Student: The target is the bacterial excinuclease ABC C subunit domain protein.

Target sequence: MTKKGYVYILSNPRKTVLYTGVTGNLGKQVFAHKNKIAEGFTRSYDCNDLVYYEIKDSLEKAQVREKEIQSECRLGKEALIKRFNPEWKDLSDELLAIKKR

Starting nanobody: QVQLVESGGGLVQAGGSLRLSCAASGRTSEVYMYGWYRQAPGKQRELVAAITTAGYPQYGDFVKGRFTISRGNAKNTVYLQMNSLSVEDTAVYYCAAGRRIDPDDDDDDDDANAYWGQGTQVTVSS

Modelled complex:
């Protein structure tokens, strides 16, 4: 089975900062950002809400798409998010398993 | 376990349309995304369309607006409306369901968390 790639956009709670990333494992990458395990920009700017993602048939295709998205102005990225997630919900809740209580 | 059963495939002339259906049963509450994939002989399986349980669709690049993924009102059925079909669309089409990731399981990954149907053949004749 060919390993999938994912391109995604994170936002801070105020929706003023956007981060675009790529990964071969979206669930684990989102978990790392949510728990502030991932180093760098997203931790520094509190960019931990998953507001957008795309599934690609390979990591290489996801990397190409990431560069396209990164080249967009802010309004272009907002248009992607609006079409996919008009309420700007944190999509991590539907991606990760609900913990038992 | 989630079981997926596809239907609606068949033979169609180029330029025609087909509507594929996928019925999901079992523990569907653990699913976060449904999708359609296809595989032609000698080719790798490729994403056609995916839709989150909240209803947000996305499409493979080759679709170019010709196909539409949707969920039924009961939320346990996923549809793929295929329009403007060409010979290159001939393939076995598979319904897939992505299970949510358990962050406490180090072996959990997106590919291991998918359920697959048996597939339905779509053949487009010129």
């Amino acid at each position: 089975m060919t390993k999938k790639g994912y391109v995604y956009i994170l936002s801070n709670p105020r929706k003023t900062v956007l981060y675009t990333g790529v990964t071969g494992n979206l669930g684990k990458q989102v978990f790392a950002h949510k728990n502030k395990i991932a180093e760098g920009f997203t931790r520094s700017y509190d960019c931990n809400d998953l507001v957008y993602y795309e599934i690609k048939d390979s990591l290489e295709k996801a990397q190409v798409r990431e560069k396209e998205i990164q080249s967009e102005c802010r309004l272009g990225k907002e248009a992607l998010i609006k079409r996919f997630n008009p309420e700007w919900k944190d999509l991590s809740d539907e991606l990760l398993a609900i913990k038992k209580r | 376990q989630v079981q997926l059963v596809e239907s609606g495939g068949g033979l169609v002339q180029a330029g025609g349309s087909l509507r594929l259906s996928c019925a999901a049963s079992g523990r569907t509450s653990e699913v976060y995304m449904y999708g359609w994939y296809r595989q032609a002989p000698g080719k790798q399986r490729e994403l056609v369309a995916a839709i989150t349980t909240a209803g947000y669709p996305q499409y493979g690049d080759f679709v170019k607006g010709r196909f539409t993924i949707s969920r039924g009102n009961a939320k346990n059925t996923v549809y793929l409306q295929m329009n403007s079909l060409s010979v290159e669309d001939t393939a076995v089409y598979y319904c897939a369901a992505g299970r949510r990731i358990d962050p406490d399981d180090d072996d959990d990954d997106d590919d291991a968390n998918a359920y697959w149907g048996q597939g339905t053949q779509v053949t487009v004749s010129s």

Tutor: All structures and binding effects here are computed rather than measured.

Student: Numbering each chain sequentially, what does P57→I in the binder's CDR2 do?

Tutor: Predicted binding is sharply reduced, so the start remains the incumbent. Proline only grazes the target's F84, yet the mutant cannot be placed reliably. So slight a contact does not explain the loss; perhaps a β-branched side chain disturbs the loop's shape.

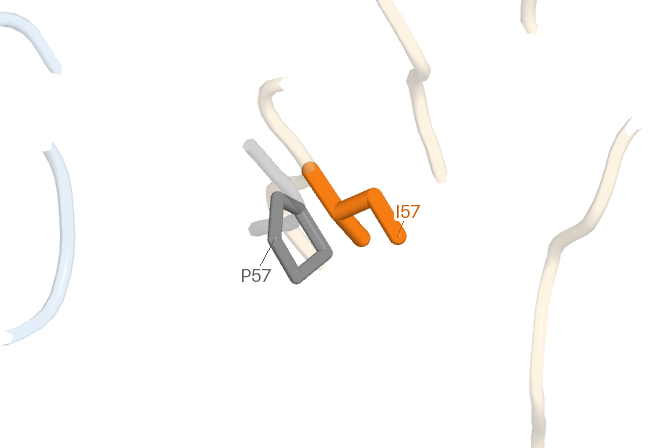
P57→I, with the old side chain gray and the new one orange; target residues, blue in close-ups, are too distant to appear here. Dashes in these pictures mark polar contacts in a single prediction; the discussion ignores those that don't recur across predictions.

Student: And its neighbor, Y56→V?

Tutor: The calculation disfavors it. Tyrosine rests against the target's F84 and P86, whereas valine leaves the pose uncertain. It may be too short to reach that surface.

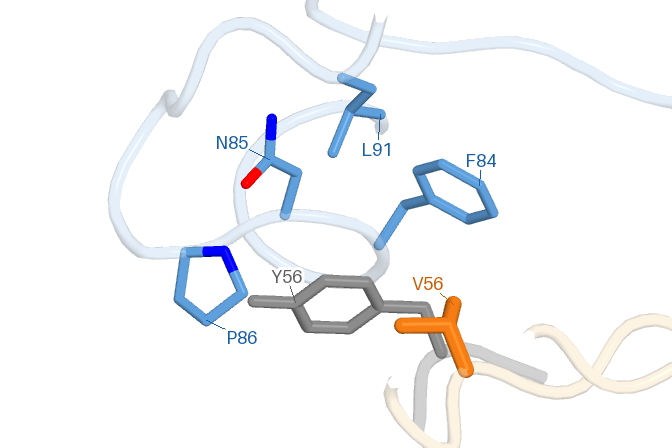
Y56→V beside target residues F84, N85, P86 and L91.

Student: What about P103→F in CDR3?

Tutor: The modelled interface deteriorates. Proline lies against the target's helical F31, and no dependable complex emerges with phenylalanine. A large, rigid ring may be hard to accommodate here.

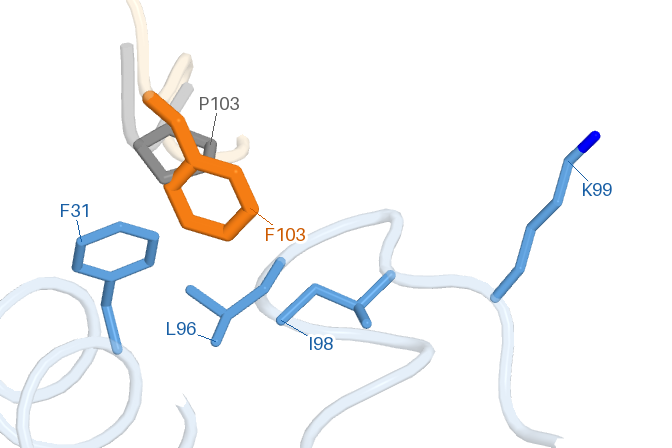
P103→F with target residues F31, L96, I98 and K99.

Student: And P103→I at the same position?

Tutor: Predicted binding is essentially unchanged, so proline stays. Isoleucine keeps the contact with target F31, suggesting that an aliphatic group fits. Binder R100 gains a hydrogen bond to the target's D93 backbone, and binder D108 a salt bridge to target K28, without net benefit.

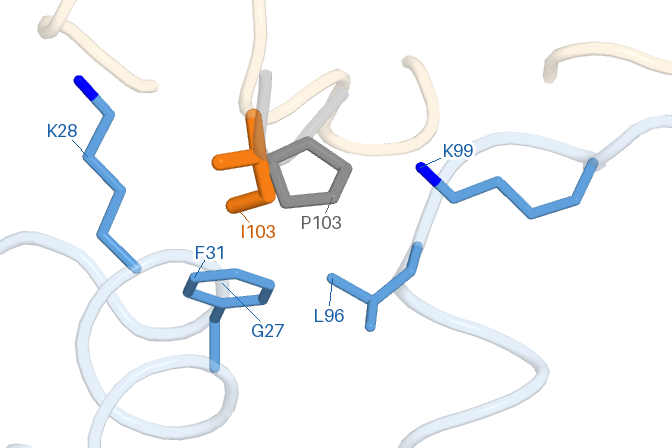
P103→I with target residues G27, K28, F31, L96 and K99.

Student: What does reversing a CDR3 charge with D109→R do?

Tutor: The calculation has no real preference, and aspartate remains. It only brushes the target's K3 and N25, and arginine finds no lasting partner, so little seems at stake in this design.

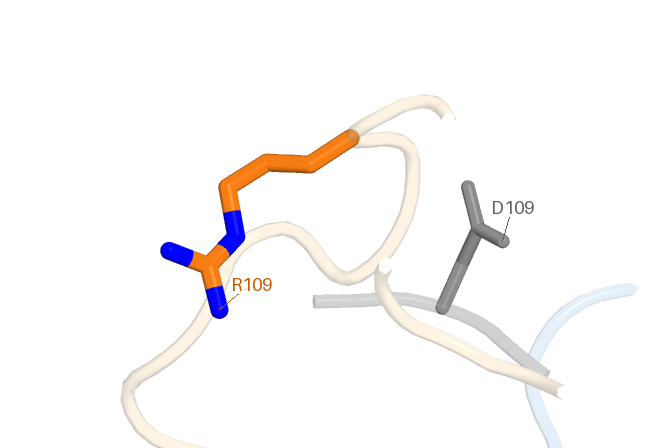
D109→R, with the old binder overlaid on the new pose and no target residue near enough to draw.

Student: How does R100→Y in CDR3 fare?

Tutor: It is strongly disfavored by the calculation. Arginine runs along target residues E94 to A97 and hydrogen-bonds to the E94 backbone. The mutant has no trustworthy pose, perhaps because a stiff ring cannot follow that stretch as a flexible chain does.

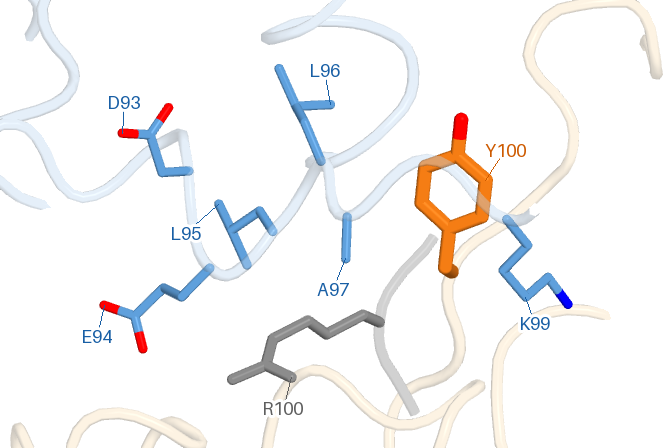
R100→Y alongside target residues D93 to A97 and K99.

Student: And next door, I101→F?

Tutor: The modelled interface improves, making this mutant the incumbent. Isoleucine touches the target's G27, while phenylalanine also reaches K28, F31 and L96 and preserves the backbone hydrogen bonds to target L95 and A97. The ring probably fills the space beside the G27 helix more fully. Binder D102 also settles against target A97.

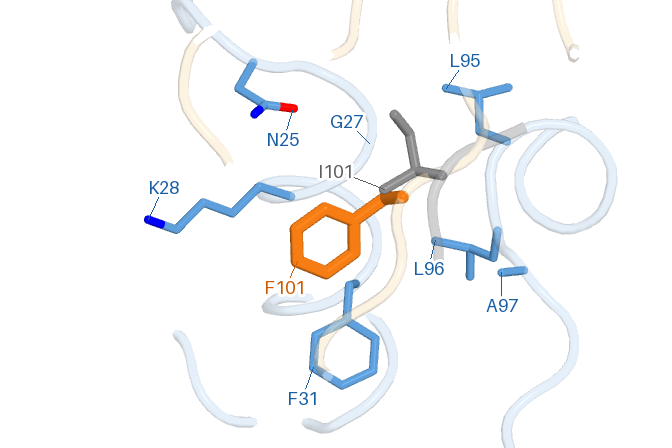
I101→F among target residues including G27, K28, F31, L95, L96 and A97.

Student: With F101 in place, what does R100→K do?

Tutor: It leaves predicted binding about the same, and arginine is kept. Lysine loses the contact with target E94, including the hydrogen bond, but still lies along L95, L96 and A97. A long, flexible, positive side chain seems to matter more than that bond.

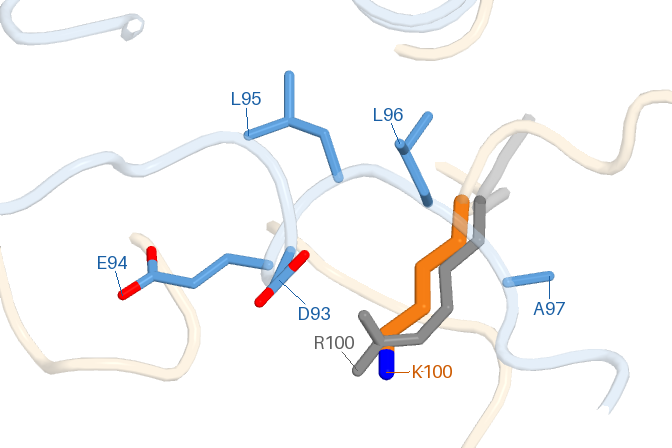
R100→K alongside target residues D93 to A97.

Student: What about A112→D, later in CDR3?

Tutor: The modelled interface is about as good as before, so alanine stays. Its contact with the target's Y6 gives way to packing and a salt bridge with K4, while binder Q58 loses touch with target F84. These changes may cancel.

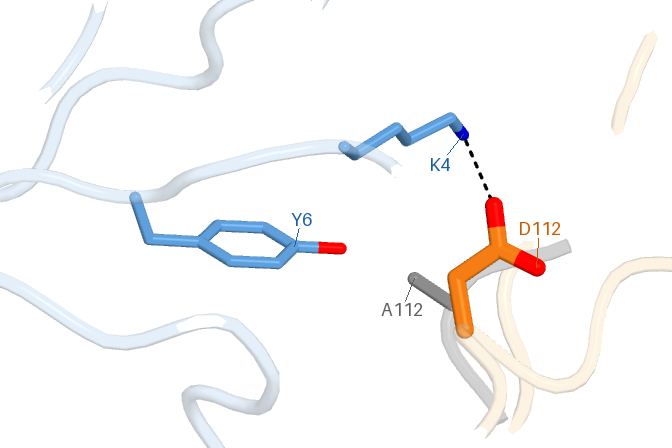
A112→D near target residues K4 and Y6.

Student: And F101→D?

Tutor: Predicted binding is greatly reduced. Phenylalanine nestles among the target's G27, K28, F31 and L96, but aspartate yields no reliable binding arrangement. Removing the ring and putting a charge in largely nonpolar surroundings is probably costly, even with K28 nearby.

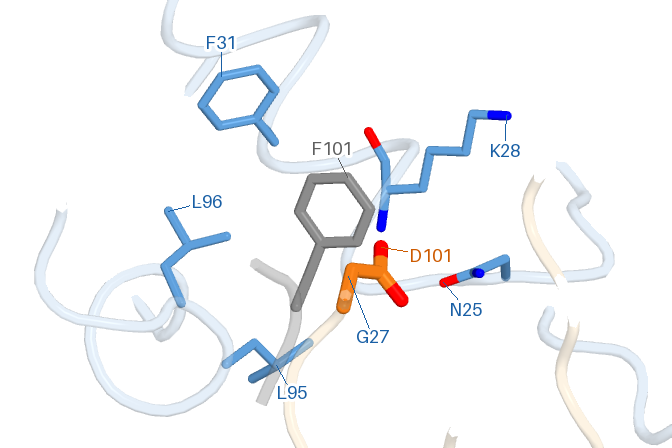
F101→D, overlaid on the earlier design's pose, with target residues including G27, K28, F31 and L96.

Student: What happens with D104→G in CDR3?

Tutor: The calculation neither favors nor disfavors it, and the incumbent stands. Neither residue holds a steady contact with the target here, which may explain the tolerance.

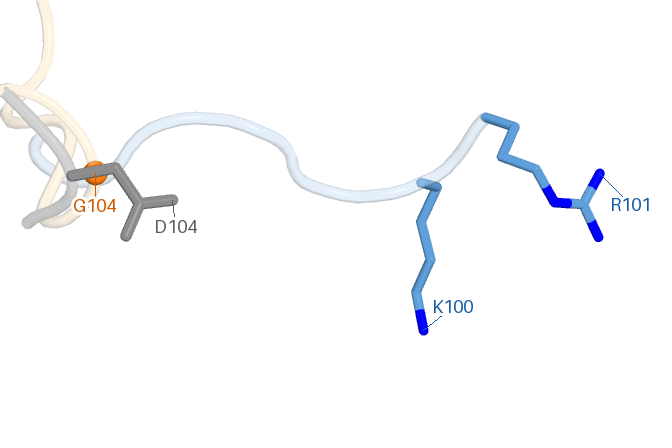
D104→G with the target's K100 and R101.

Student: How does F101→L compare?

Tutor: Predicted binding is roughly unchanged, so phenylalanine remains. Leucine keeps the backbone hydrogen bonds and the contact with target G27, but meets L26 and L95 instead of K28, F31 and L96. Elsewhere, binder Y32, T52 and D106 gain contacts, while Q58, R100 and D102 lose some. Apparently more than one hydrophobic shape suits this site.

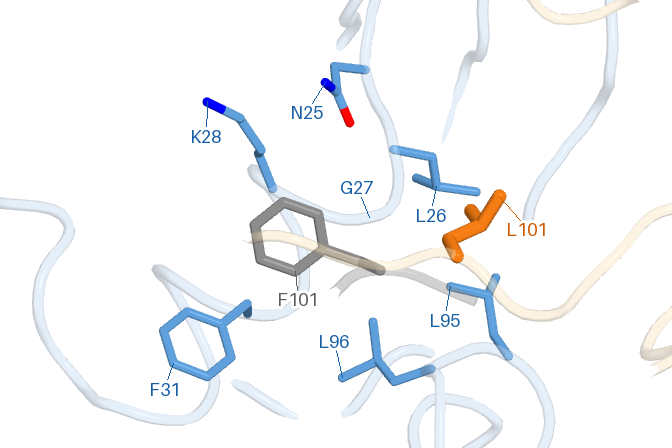
F101→L amid target residues N25 to K28, F31, L95 and L96.

Student: What about G98→Q, near the start of CDR3?

Tutor: This mutant is favored by the calculation and becomes the incumbent. Glycine has no stable contact, whereas glutamine hydrogen-bonds to the target's K4. Binder D109 gains a salt bridge to target K3, and binder D110 gains one to K4 plus a hydrogen bond to Y6. This polar network plausibly outweighs the packing lost by binder M33 on target Y53 and binder W116 on target M1.

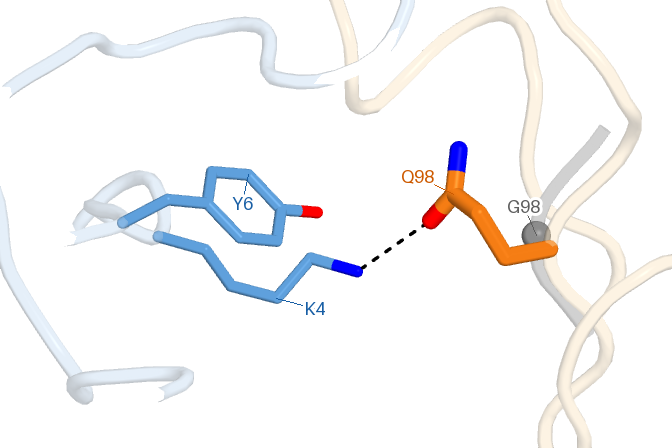
G98→Q beside target residues K4 and Y6.

Student: Carrying G98→Q/I101→F forward, what does D102→Q in CDR3 do?

Tutor: Predicted binding holds about level, and aspartate is retained. It sits against the target's A97 and forms a salt bridge with K99, while glutamine merely skims A97. That bridge seems to contribute little.

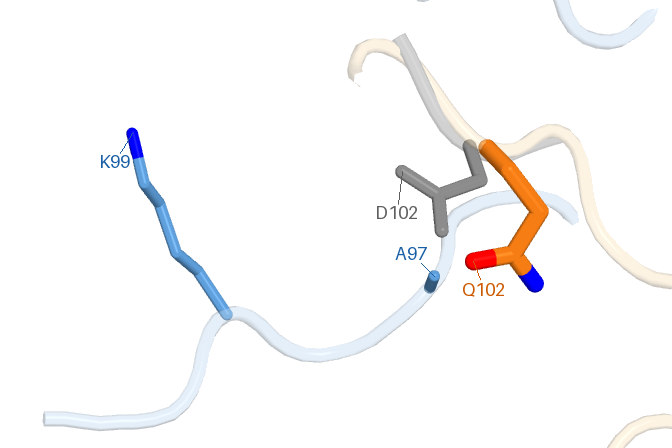
D102→Q near target residues A97 and K99.

Student: Back in CDR2, how does Y56→R fare?

Tutor: Predicted binding is improved, and the mutation joins the incumbent. Tyrosine at this stage contacts the target's F84 and L91. Arginine preserves that packing and adds a hydrogen bond to target N85 and a salt bridge to E94. Its long stem and charged tip, which valine lacks, seem to offset both the like charge of nearby target K89 and binder Y37's lost contact with target K4.

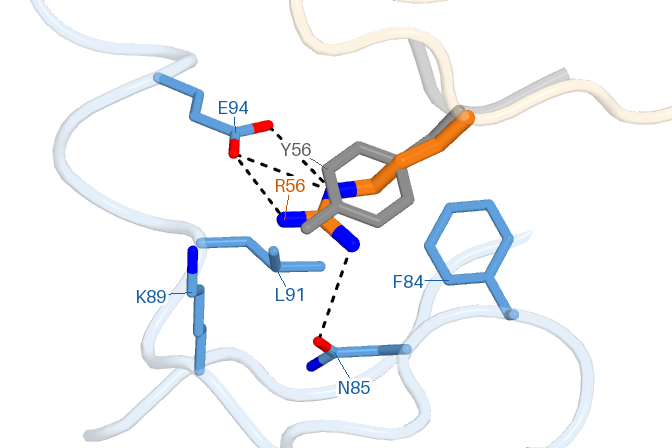
Y56→R with target residues F84, N85, K89, L91 and E94.

Student: And T52→L, also in CDR2?

Tutor: The modelled interface deteriorates, so threonine stays. It scarcely reaches the target's Y53 and E94, whereas leucine presses against Y53, and binder D111 picks up a contact with target K3. The added contacts do not explain the decline.

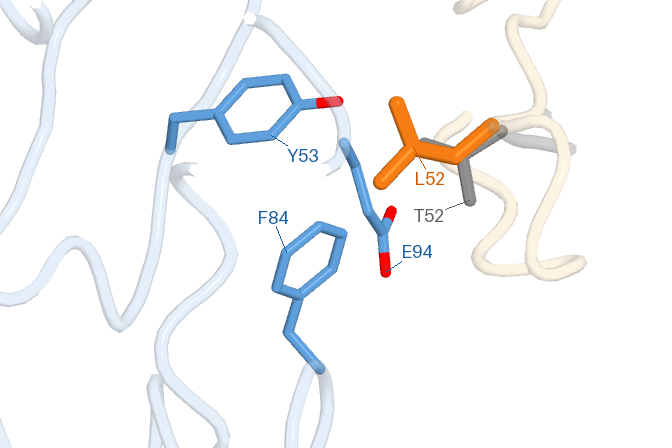
T52→L near target residues Y53, F84 and E94.

Student: What does P57→E do?

Tutor: The calculation rates it about equal, and proline is kept. Either residue only brushes target F84, though in the mutant binder R56 hydrogen-bonds to the F84 backbone and binder Q58 rests against that residue. Proline appears dispensable here, so the earlier loss may be particular to isoleucine or to the starting design.

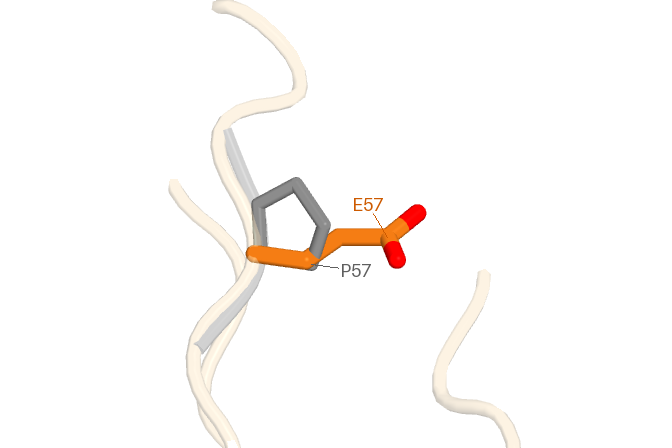
P57→E, with no target residue close enough to show.

Student: And D106→E in CDR3?

Tutor: There is no appreciable change in predicted binding, so aspartate remains. Neither side chain engages the target steadily, and the charge is the same.

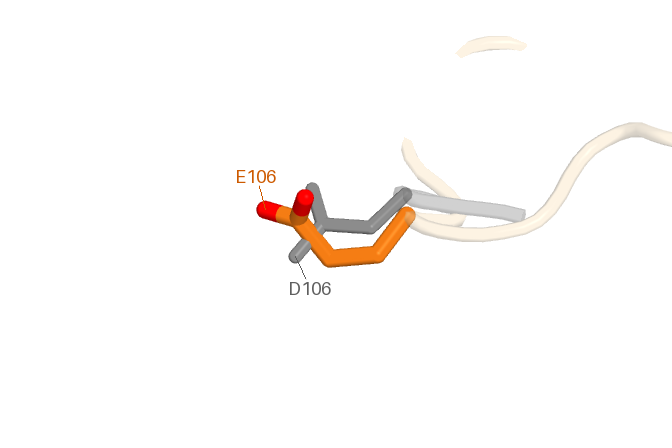
D106→E, with no target residue within drawing range.

Student: Which design ranks best overall?

Tutor: The one carrying Y56→R/G98→Q/I101→F. Its predicted binding is greatly improved over the start, and its interface is modelled with confidence.

Final sequence: QVQLVESGGGLVQAGGSLRLSCAASGRTSEVYMYGWYRQAPGKQRELVAAITTAGRPQYGDFVKGRFTISRGNAKNTVYLQMNSLSVEDTAVYYCAAQRRFDPDDDDDDDDANAYWGQGTQVTVSS

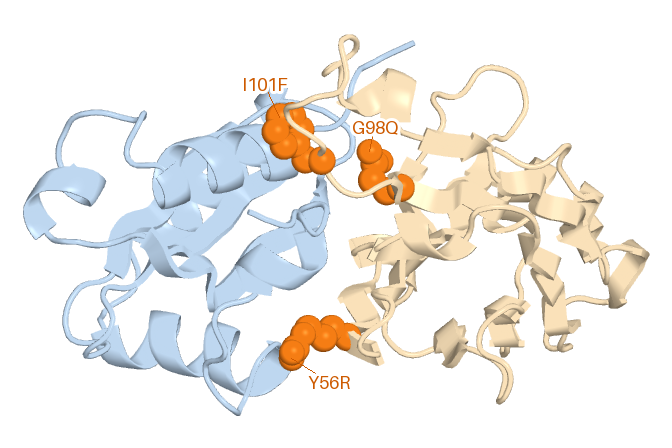
The final complex, with the target pale blue, the binder pale orange and the side chains of Y56→R/G98→Q/I101→F as orange spheres.

Student: What does this target want from a binder?

Tutor: The predictions favor a CDR3 that pairs its backbone with the target's L95 and A97, with phenylalanine or leucine at binder position 101. Beside it, they favor arginine or lysine at 100 and proline or isoleucine at 103. Glutamine at 98 suits the target's K4, accompanied by binder aspartates facing K3 and K4. In CDR2, arginine at 56 combines packing against target F84 and L91 with polar bonds to N85 and E94. Binder M33, L47 and Q58 also meet the target's I55, though no mutant tests them.

The calculation argues most strongly against aspartate at binder position 101, tyrosine at 100 and isoleucine at 57. It also disfavors valine at 56, phenylalanine at 103 and leucine at 52.